Student: How can a small helical binder cover a greasy patch of helices and loops, with a few polar groups at its edge? The target is an SRPBCC family protein from Myxococcota.

Target sequence: MDIKADVTLAFPLDRVFSAYRDRLSEVTEHLPNIRRIQVLSREDAGDVVHLVNEWTGGGDIPKAALAVLKESMLRWTDYATWTTSTRSVAWRTEVGAFPGVVKSSGTNRFVEVPSGTRLEIRGTLVCDAAKLPGVPRLLAGGINPVVEKFLVGQVSVNSVEVAKALGKLLERDAARPS

Starting binder: GEPAYKLFMEVIEFLKNGEMTPKDVEEELKKAQKYEEEIESDDDDDEESEELKYFLAFIAALLFFFLQFQKQ

Structure prediction before any mutation:
């Protein structure tokens, strides 16, 4: 199922691109539903930067969820290739606790516009419910689109909120004395 | 088992219809917790018990993501 979201930030292209690539872990103070974004690895290869980020979800978690959810189930890994010459990122997300059940990937583009920078988020998300125990393969075809539609909605909202949080970070920088 | 699959299908139906409230989500999470406790109290640590725990965890993760990204 397709992921599509657009967000415009009132800052220059290179500032938005560089902040998104380099300062993503700092935006969590503006993201109540994300506890941490941690850089696991970074490899600079000229025009390209390879980043692996671990995301830890969790705002207010209901007590009933804590009884069933392990900490590792709140984490997902983002594998990103940032290309400076194209002002773009190719990304792939893995949920290690549920291997092969949900896969998502895409490409985001940063485009200069009169009001600042437009972030164009494009990707796909695929659910394979047949990899869940107790789900008959015959019924998985009816389940997959429902889970995909739900998760695409959540990823789209999260992507917009992350971009807005980056905007708040940049606004705070502009107001801060050096 | 059958109670875990039944819970999963309830959650799938809620997601399909978009009618789940935060209270509905907490009730489904409580059902998942109860089934997890029932699995833990069984002395049978076989592969089926571990698969049921994994399945319940996936259901709980879906319900958790629903709560995290509700519209303001």
């Amino acid at each position: 199922m397709d992921i599509k979201a657009d967000v415009t930030l009132a800052f220059p292209l290179d500032r938005v691109f560089s902040a998104y690539r380099d300062r993503l872990s700092e935006v969590t103070e503006h993201l109540p539903n994300i506890r941490r974004i941690q850089v696991l690895s970074r490899e600079d290869a000229g025009d390209v930067v390879h980043l692996v980020n671990e995301w830890t979800g969790g705002g207010d978690i209901p007590k009933a969820a804590l009884a069933v959810l392990k900490e590792s189930m709140l984490r997902w890994t983002d594998y990103a290739t940032w290309t400076t010459s194209t002002r773009s990122v190719a990304w792939r997300t893995e949920v290690g606790a549920f291997p092969g059940v949900v896969k998502s990937s895409g490409t985001n583009r940063f485009v200069e516009v009169p009001s600042g920078t437009r972030l164009e988020i494009r990707g796909t998300l695929v659910c394979d419910a047949a990899k869940l125990p107790g789900v008959p393969r015959l019924l998985a075809g009816g389940i997959n689109p429902v889970v995909e539609k739900f998760l695409v909605g959540q990823v789209s909202v999260n992507s917009v909120e992350v971009a807005k949080a980056l905007g708040k970070l940049l606004e705070r920088d502009a107001a801060r004395p050096s | 088992g059958e109670p875990a699959y039944k819970l999963f299908m309830e959650v799938i139906e809620f997601l399909k219809n978009g009618e789940m409230t935060p209270k509905d989500v907490e009730e489904e999470l409580k059902k998942a917790q109860k089934y997890e406790e029932e699995i833990e109290s069984d002395d049978d640590d076989d592969e089926e018990s571990e698969e049921l725990k994994y399945f319940l965890a996936f259901i709980a993760a879906l319900l958790f993501f629903f709560l995290q990204f509700q519209k303001q």

Tutor: It has to bury nonpolar surface without crowding it or stranding polar groups away from water. All structures and binding effects here are computed, not measured.

Student: Is the binder's leucine 29 to arginine variant worth pursuing?

Tutor: No, it is predicted to bind worse. Leu29, in helix 2, rests against the target's Pro62, Ala64 and Ala65. With arginine no reliable pose emerges, perhaps because that patch offers a charge no partner.

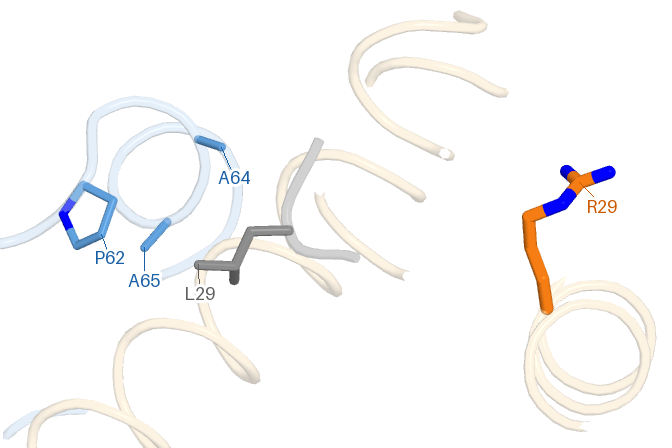
Leucine 29 to arginine, overlaid on the earlier pose by target Pro62, Ala64 and Ala65, with the old side chain gray, the new orange and target residues blue. Only one of the repeated predictions is pictured each time, with dashes for its possible hydrogen bonds; the text follows the consensus of the predictions, so the two can differ.

Student: If we mutate tyrosine 5 to methionine, do we lose affinity?

Tutor: No, we gain predicted affinity, making this the running best. This helix 1 position trades the target's Pro136 for Val135 and keeps Leu139, which the binder's Met9 now reaches too. A flexible nonpolar chain may settle better there.

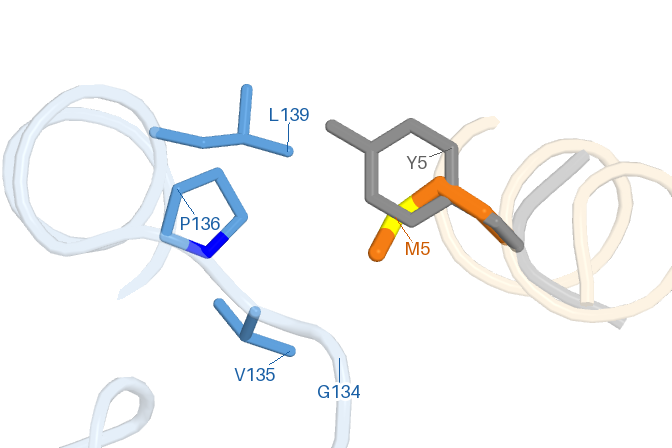
Tyrosine 5 to methionine, with target Val135, Pro136 and Leu139.

Student: Is phenylalanine 65 to glutamine neutral for binding?

Tutor: No, it is modelled as beneficial, and we keep it. Both side chains, on helix 3, touch the target's Phe150, and the binder's Phe58 adds target Val102. An amide may suit this spot because the target's polar Gln154 is nearby.

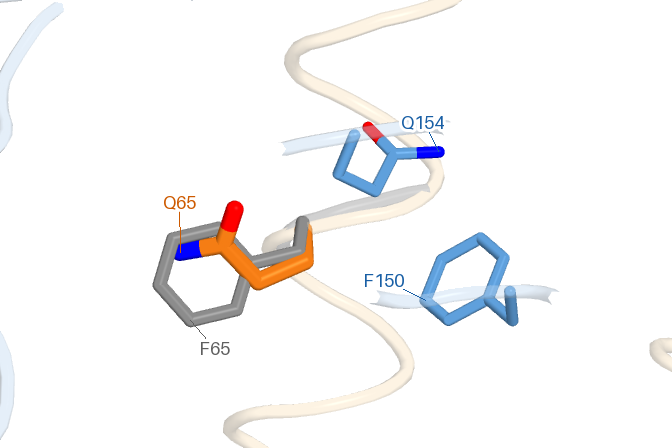
Phenylalanine 65 to glutamine, with target Phe150 and Gln154.

Student: Is the binder improved by phenylalanine 58 to leucine?

Tutor: It appears not; predicted binding worsens greatly. From helix 3, Phe58 nestles among the target's Phe98, Val101, Val102 and Leu132. Leucine yields no dependable pose, suggesting that this pocket needs the ring's size or shape.

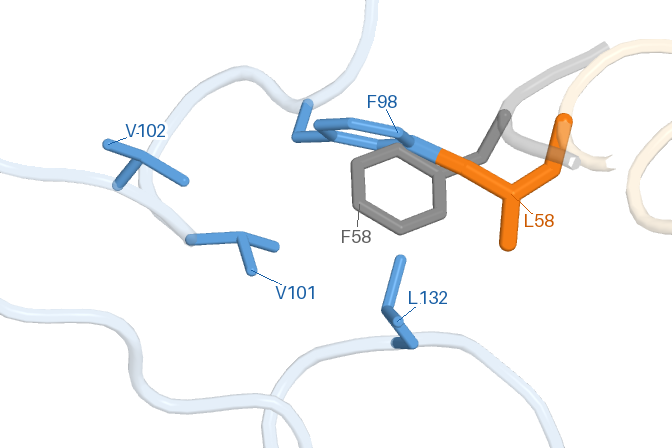
Phenylalanine 58 to leucine, with target Phe98, Val101, Val102 and Leu132.

Student: Might phenylalanine 55 to tyrosine be expected to bind more poorly?

Tutor: Yes, poorer binding is expected. The ring, on helix 3, still meets the target's Leu132 and Val135, but contacts with target Pro62, Ala64 and Phe150 drop away elsewhere. Accommodating the hydroxyl may nudge the whole binder.

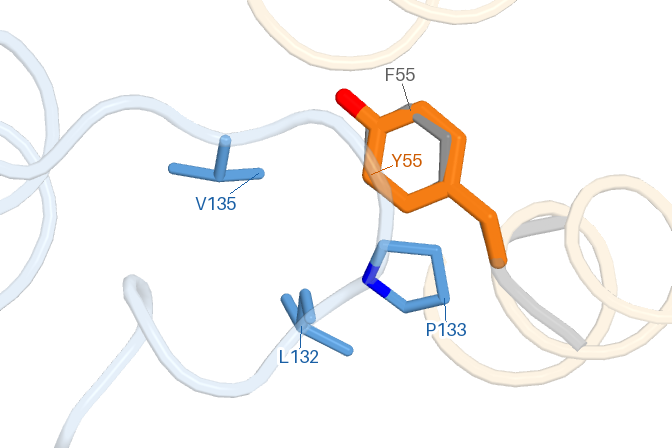
Phenylalanine 55 to tyrosine, with target Leu132, Pro133 and Val135.

Student: What's the binding verdict on phenylalanine 55 to tryptophan?

Tutor: Unfavorable: much weaker predicted binding, with no trustworthy pose. Taken with tyrosine, this suggests little spare room against the target's Leu132 and Val135.

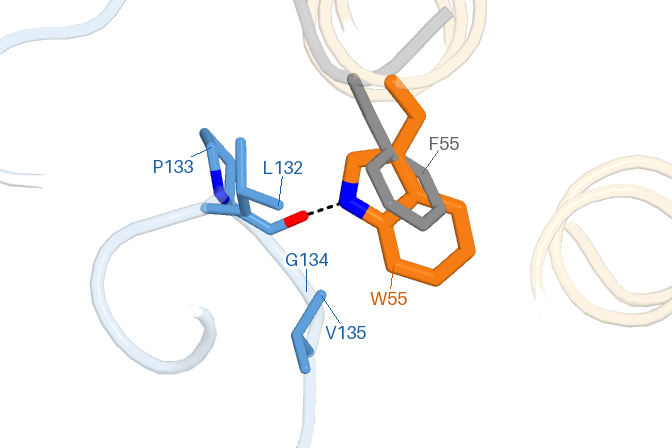
Phenylalanine 55 to tryptophan, with target Leu132, Pro133, Gly134 and Val135.

Student: Is alanine 32 to tyrosine worth pursuing?

Tutor: No, it is predicted to bind far worse. Ala32, in helix 2, only grazes the target's Val68. Tyrosine presses against it, but the binder shifts, gaining some contacts while helix 1 loses ones with target Leu132, Val135 and Ile143. The ring probably acts as a wedge.

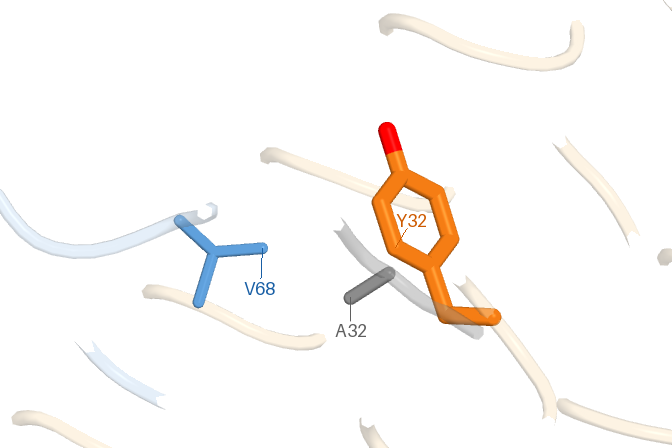
Alanine 32 to tyrosine, with target Val68.

Student: If we mutate tyrosine 54 to phenylalanine, do we lose affinity?

Tutor: No, predicted affinity holds about level, so Tyr54 stays. Either ring on helix 3 lies against the target's Phe98 and Pro133. Phenylalanine adds target Ala97, while contacts with Phe150 and Val157 lapse elsewhere. The hydroxyl seems dispensable.

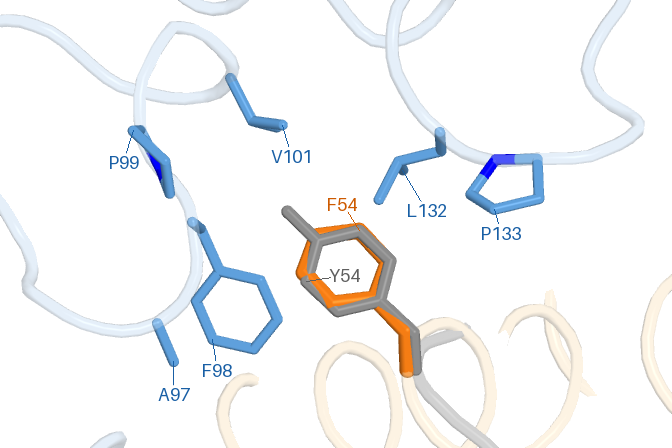
Tyrosine 54 to phenylalanine, with target Ala97, Phe98 and Pro133.

Student: Is alanine 32 to methionine a neutral change?

Tutor: No, it is modelled as detrimental. Methionine still only brushes the target's Val68, and although a contact with target Gly58 appears, others with Ala64, Val102 and Phe150 go. Even flexible bulk seems to disturb the fit.

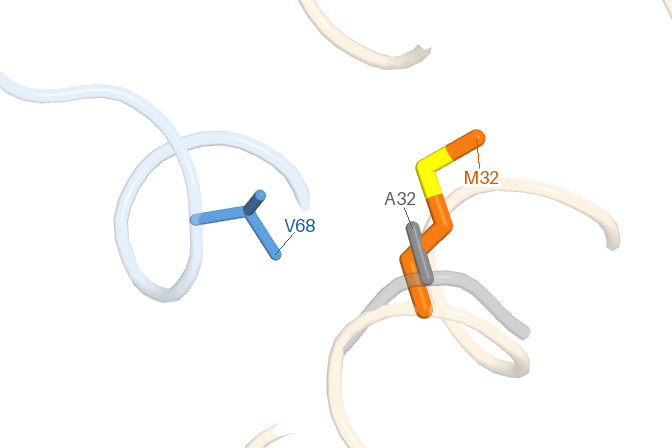
Alanine 32 to methionine, with target Val68.

Student: Is the binder improved by glutamate 51 to lysine?

Tutor: It appears not; predicted binding hardly changes, and Glu51 stays. Both residues, on helix 3, lean on the target's Pro133, presumably through their carbon stems, leaving either charge in water.

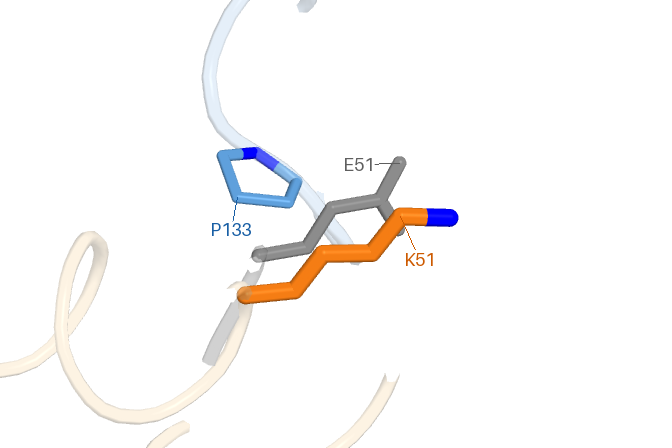
Glutamate 51 to lysine, with target Pro133.

Student: Might a design combining leucine 15 to serine, phenylalanine 58 to arginine, phenylalanine 69 to aspartate and lysine 71 to arginine bind more poorly?

Tutor: Yes, far poorer binding is expected, and the pose becomes uncertain. Beforehand, the binder's Leu15 touches target Phe150, its Phe58 fills the pocket, its Phe69 meets target Gln154, Val157 and Asn158, and its Lys71 skims target Asp60. Losing so much nonpolar surface is a plausible cause, but this design cannot apportion blame.

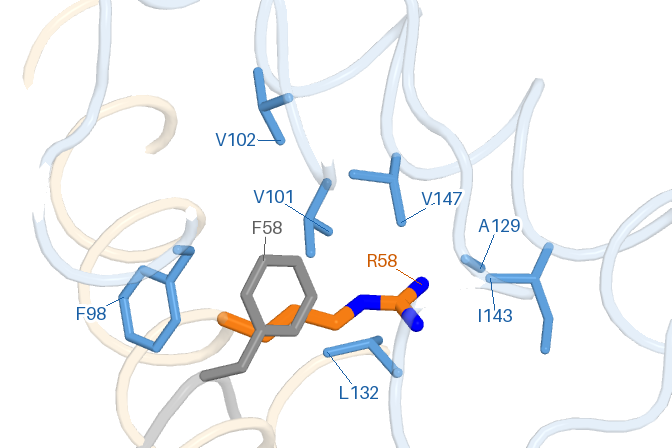
Phenylalanine 58 to arginine, overlaid on the earlier pose among target Phe98, Val101, Val102 and Leu132.

Student: What's the verdict on phenylalanine 58 to arginine alone?

Tutor: Unfavorable: far weaker predicted binding, with no convincing pose. It removes the ring and brings a charge to a greasy pocket, which could by itself account for the previous result.

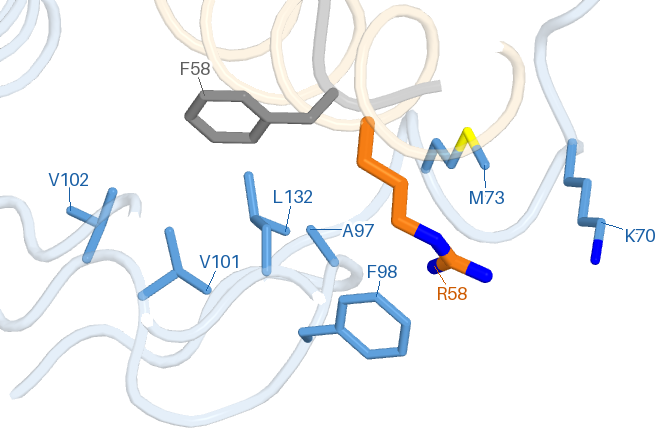
Phenylalanine 58 to arginine, with target Phe98, Val101, Val102 and Leu132.

Student: Is phenylalanine 69 to arginine worth pursuing?

Tutor: Yes, it is predicted to bind better and becomes the running best. Near the end of helix 3, arginine keeps the target's Gln154 and swaps Val157 and Asn158 for Phe150. This partly polar edge may welcome a long, charged chain. Still, the contacts don't explain the gain well, since the binder's Gln68 loses a hydrogen bond to target Asn33.

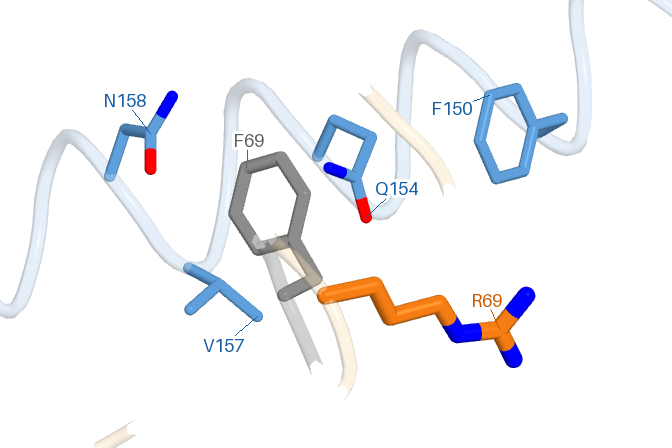
Phenylalanine 69 to arginine, with target Phe150, Gln154, Val157 and Asn158.

Student: If we mutate leucine 67 to lysine, do we lose affinity?

Tutor: Yes, predicted affinity falls sharply, and no clear pose remains. Leu67, on helix 3, covers the target's Pro62, as the binder's Leu29 does. That proline apparently prefers nonpolar neighbors.

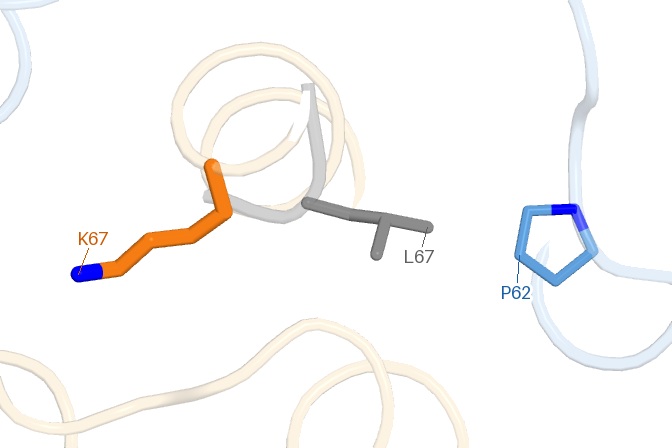
Leucine 67 to lysine, overlaid on the earlier pose by target Pro62.

Student: Is alanine 61 to methionine neutral for binding?

Tutor: No, it is modelled as beneficial and carries forward. Ala61, on helix 3, scarcely reaches the target's Leu69 and Phe98. Methionine packs against Phe98, probably filling a gap, and the binder's Tyr54 picks up target Ala97.

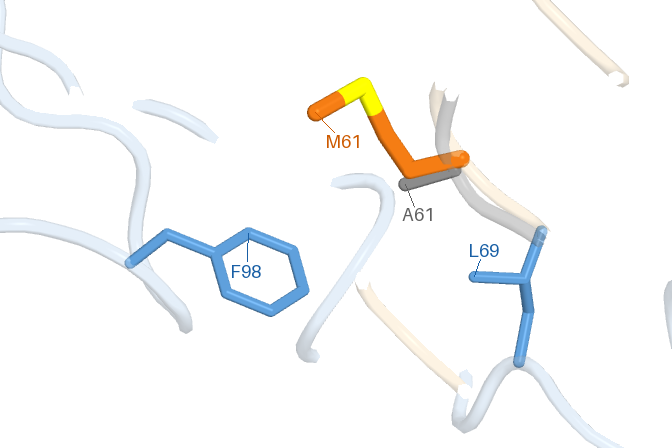
Alanine 61 to methionine, with target Leu69 and Phe98.

Student: Is the binder improved by proline 3 to lysine, glutamine 33 to lysine, glutamate 36 to phenylalanine and phenylalanine 64 to leucine together?

Tutor: It appears so; predicted binding strengthens, and all four join the running best. Position 3 makes no lasting contact either way. On helix 2, Lys33 adds the target's Ala64 to Ala67, and Phe36 packs against target Val68, which glutamate hardly touched. On helix 3, Leu64 keeps target Ile61 but releases Pro62 and Leu74.

Meanwhile the binder's Met61 reaches target Leu69 and Leu74, and its Lys71 forms a salt bridge with target Asp60, though contacts with Ala97 and Val147 go. The smaller leucine may make room for Met61, but no single mutation can be credited.

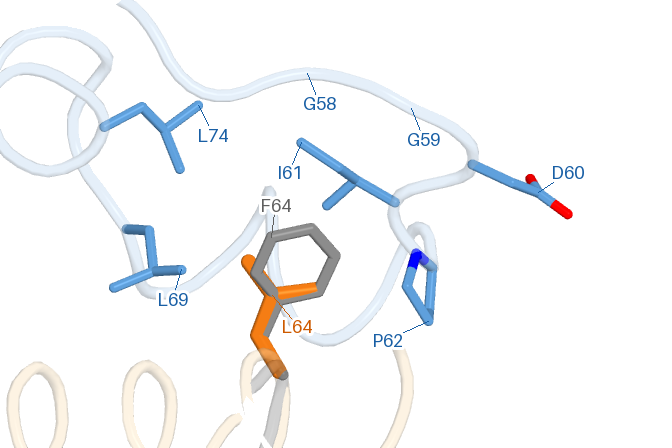
Phenylalanine 64 to leucine, with target Ile61, Pro62, Leu69 and Leu74.

Student: Might tyrosine 54 to glutamate, phenylalanine 55 to methionine, alanine 57 to lysine and phenylalanine 58 to arginine together bind more poorly?

Tutor: Yes, much poorer binding is expected, with no settled pose. These helix 3 residues cover nonpolar target surface, including Met73, Phe98, Leu132 and Pro133. Arg58 was already very damaging alone, so the others cannot be judged separately.

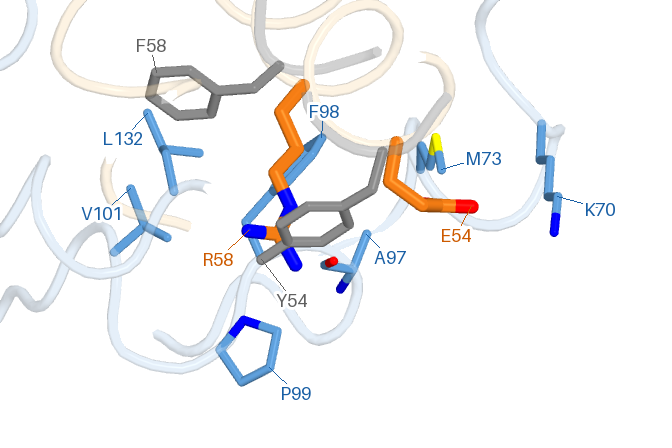
Tyrosine 54 to glutamate and phenylalanine 58 to arginine, overlaid on the earlier pose near target Met73, Phe98, Val101 and Leu132.

Student: What's the binding verdict on lysine 30 to glutamate?

Tutor: Indifferent: no real predicted change, so Lys30 stays. Glutamate, on helix 2, sits closer against the target's Ala64, but alanine has no charge to favor either sign.

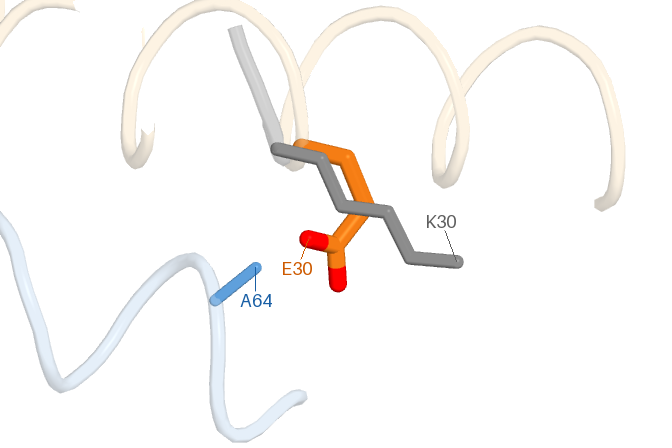
Lysine 30 to glutamate, with target Ala64.

Student: Which design is best overall?

Tutor: The one carrying Lys3, Met5, Lys33, Phe36, Met61, Leu64, Gln65 and Arg69. It is predicted to bind far better than the start, with a confidently modelled interface.

Final binder: GEKAMKLFMEVIEFLKNGEMTPKDVEEELKKAKKYFEEIESDDDDDEESEELKYFLAFIAMLLLQFLQRQKQ

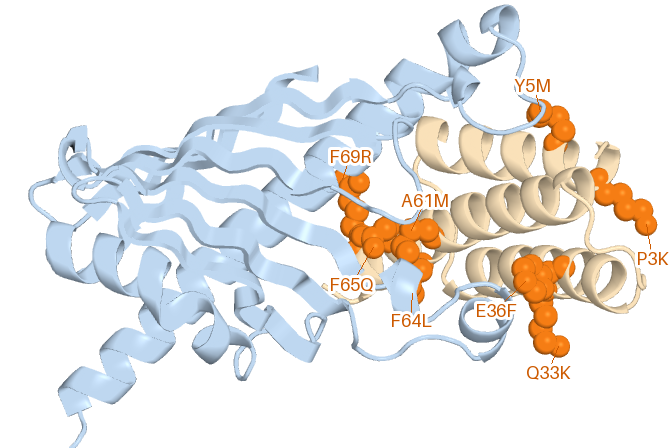
The final complex, with the target pale blue, the binder pale orange and side chains that differ from the start as orange spheres.

Student: So what does this target want from a binder?

Tutor: The predictions favor a closely fitted nonpolar core along helix 3: phenylalanine at binder positions 55 and 58, either tested ring at 54, and methionine at 61 against the target's Phe98. They favor leucines at binder positions 29 and 67 over the target's Pro62, and methionine at 5, where it joins the binder's Phe8, Met9 and Ile12 in covering target Val135, Leu139 and Ile143.

Polar side chains suit the edge. The binder's Gln65 hydrogen-bonds to the target's Gln154 in the final model, with its Arg69 alongside and its Lys71 paired with target Asp60. Binder positions 30 and 51 tolerate either charge. The predictions disfavor positive charge at 29, 58 or 67, shrinking 58, enlarging 55, and adding bulk at 32.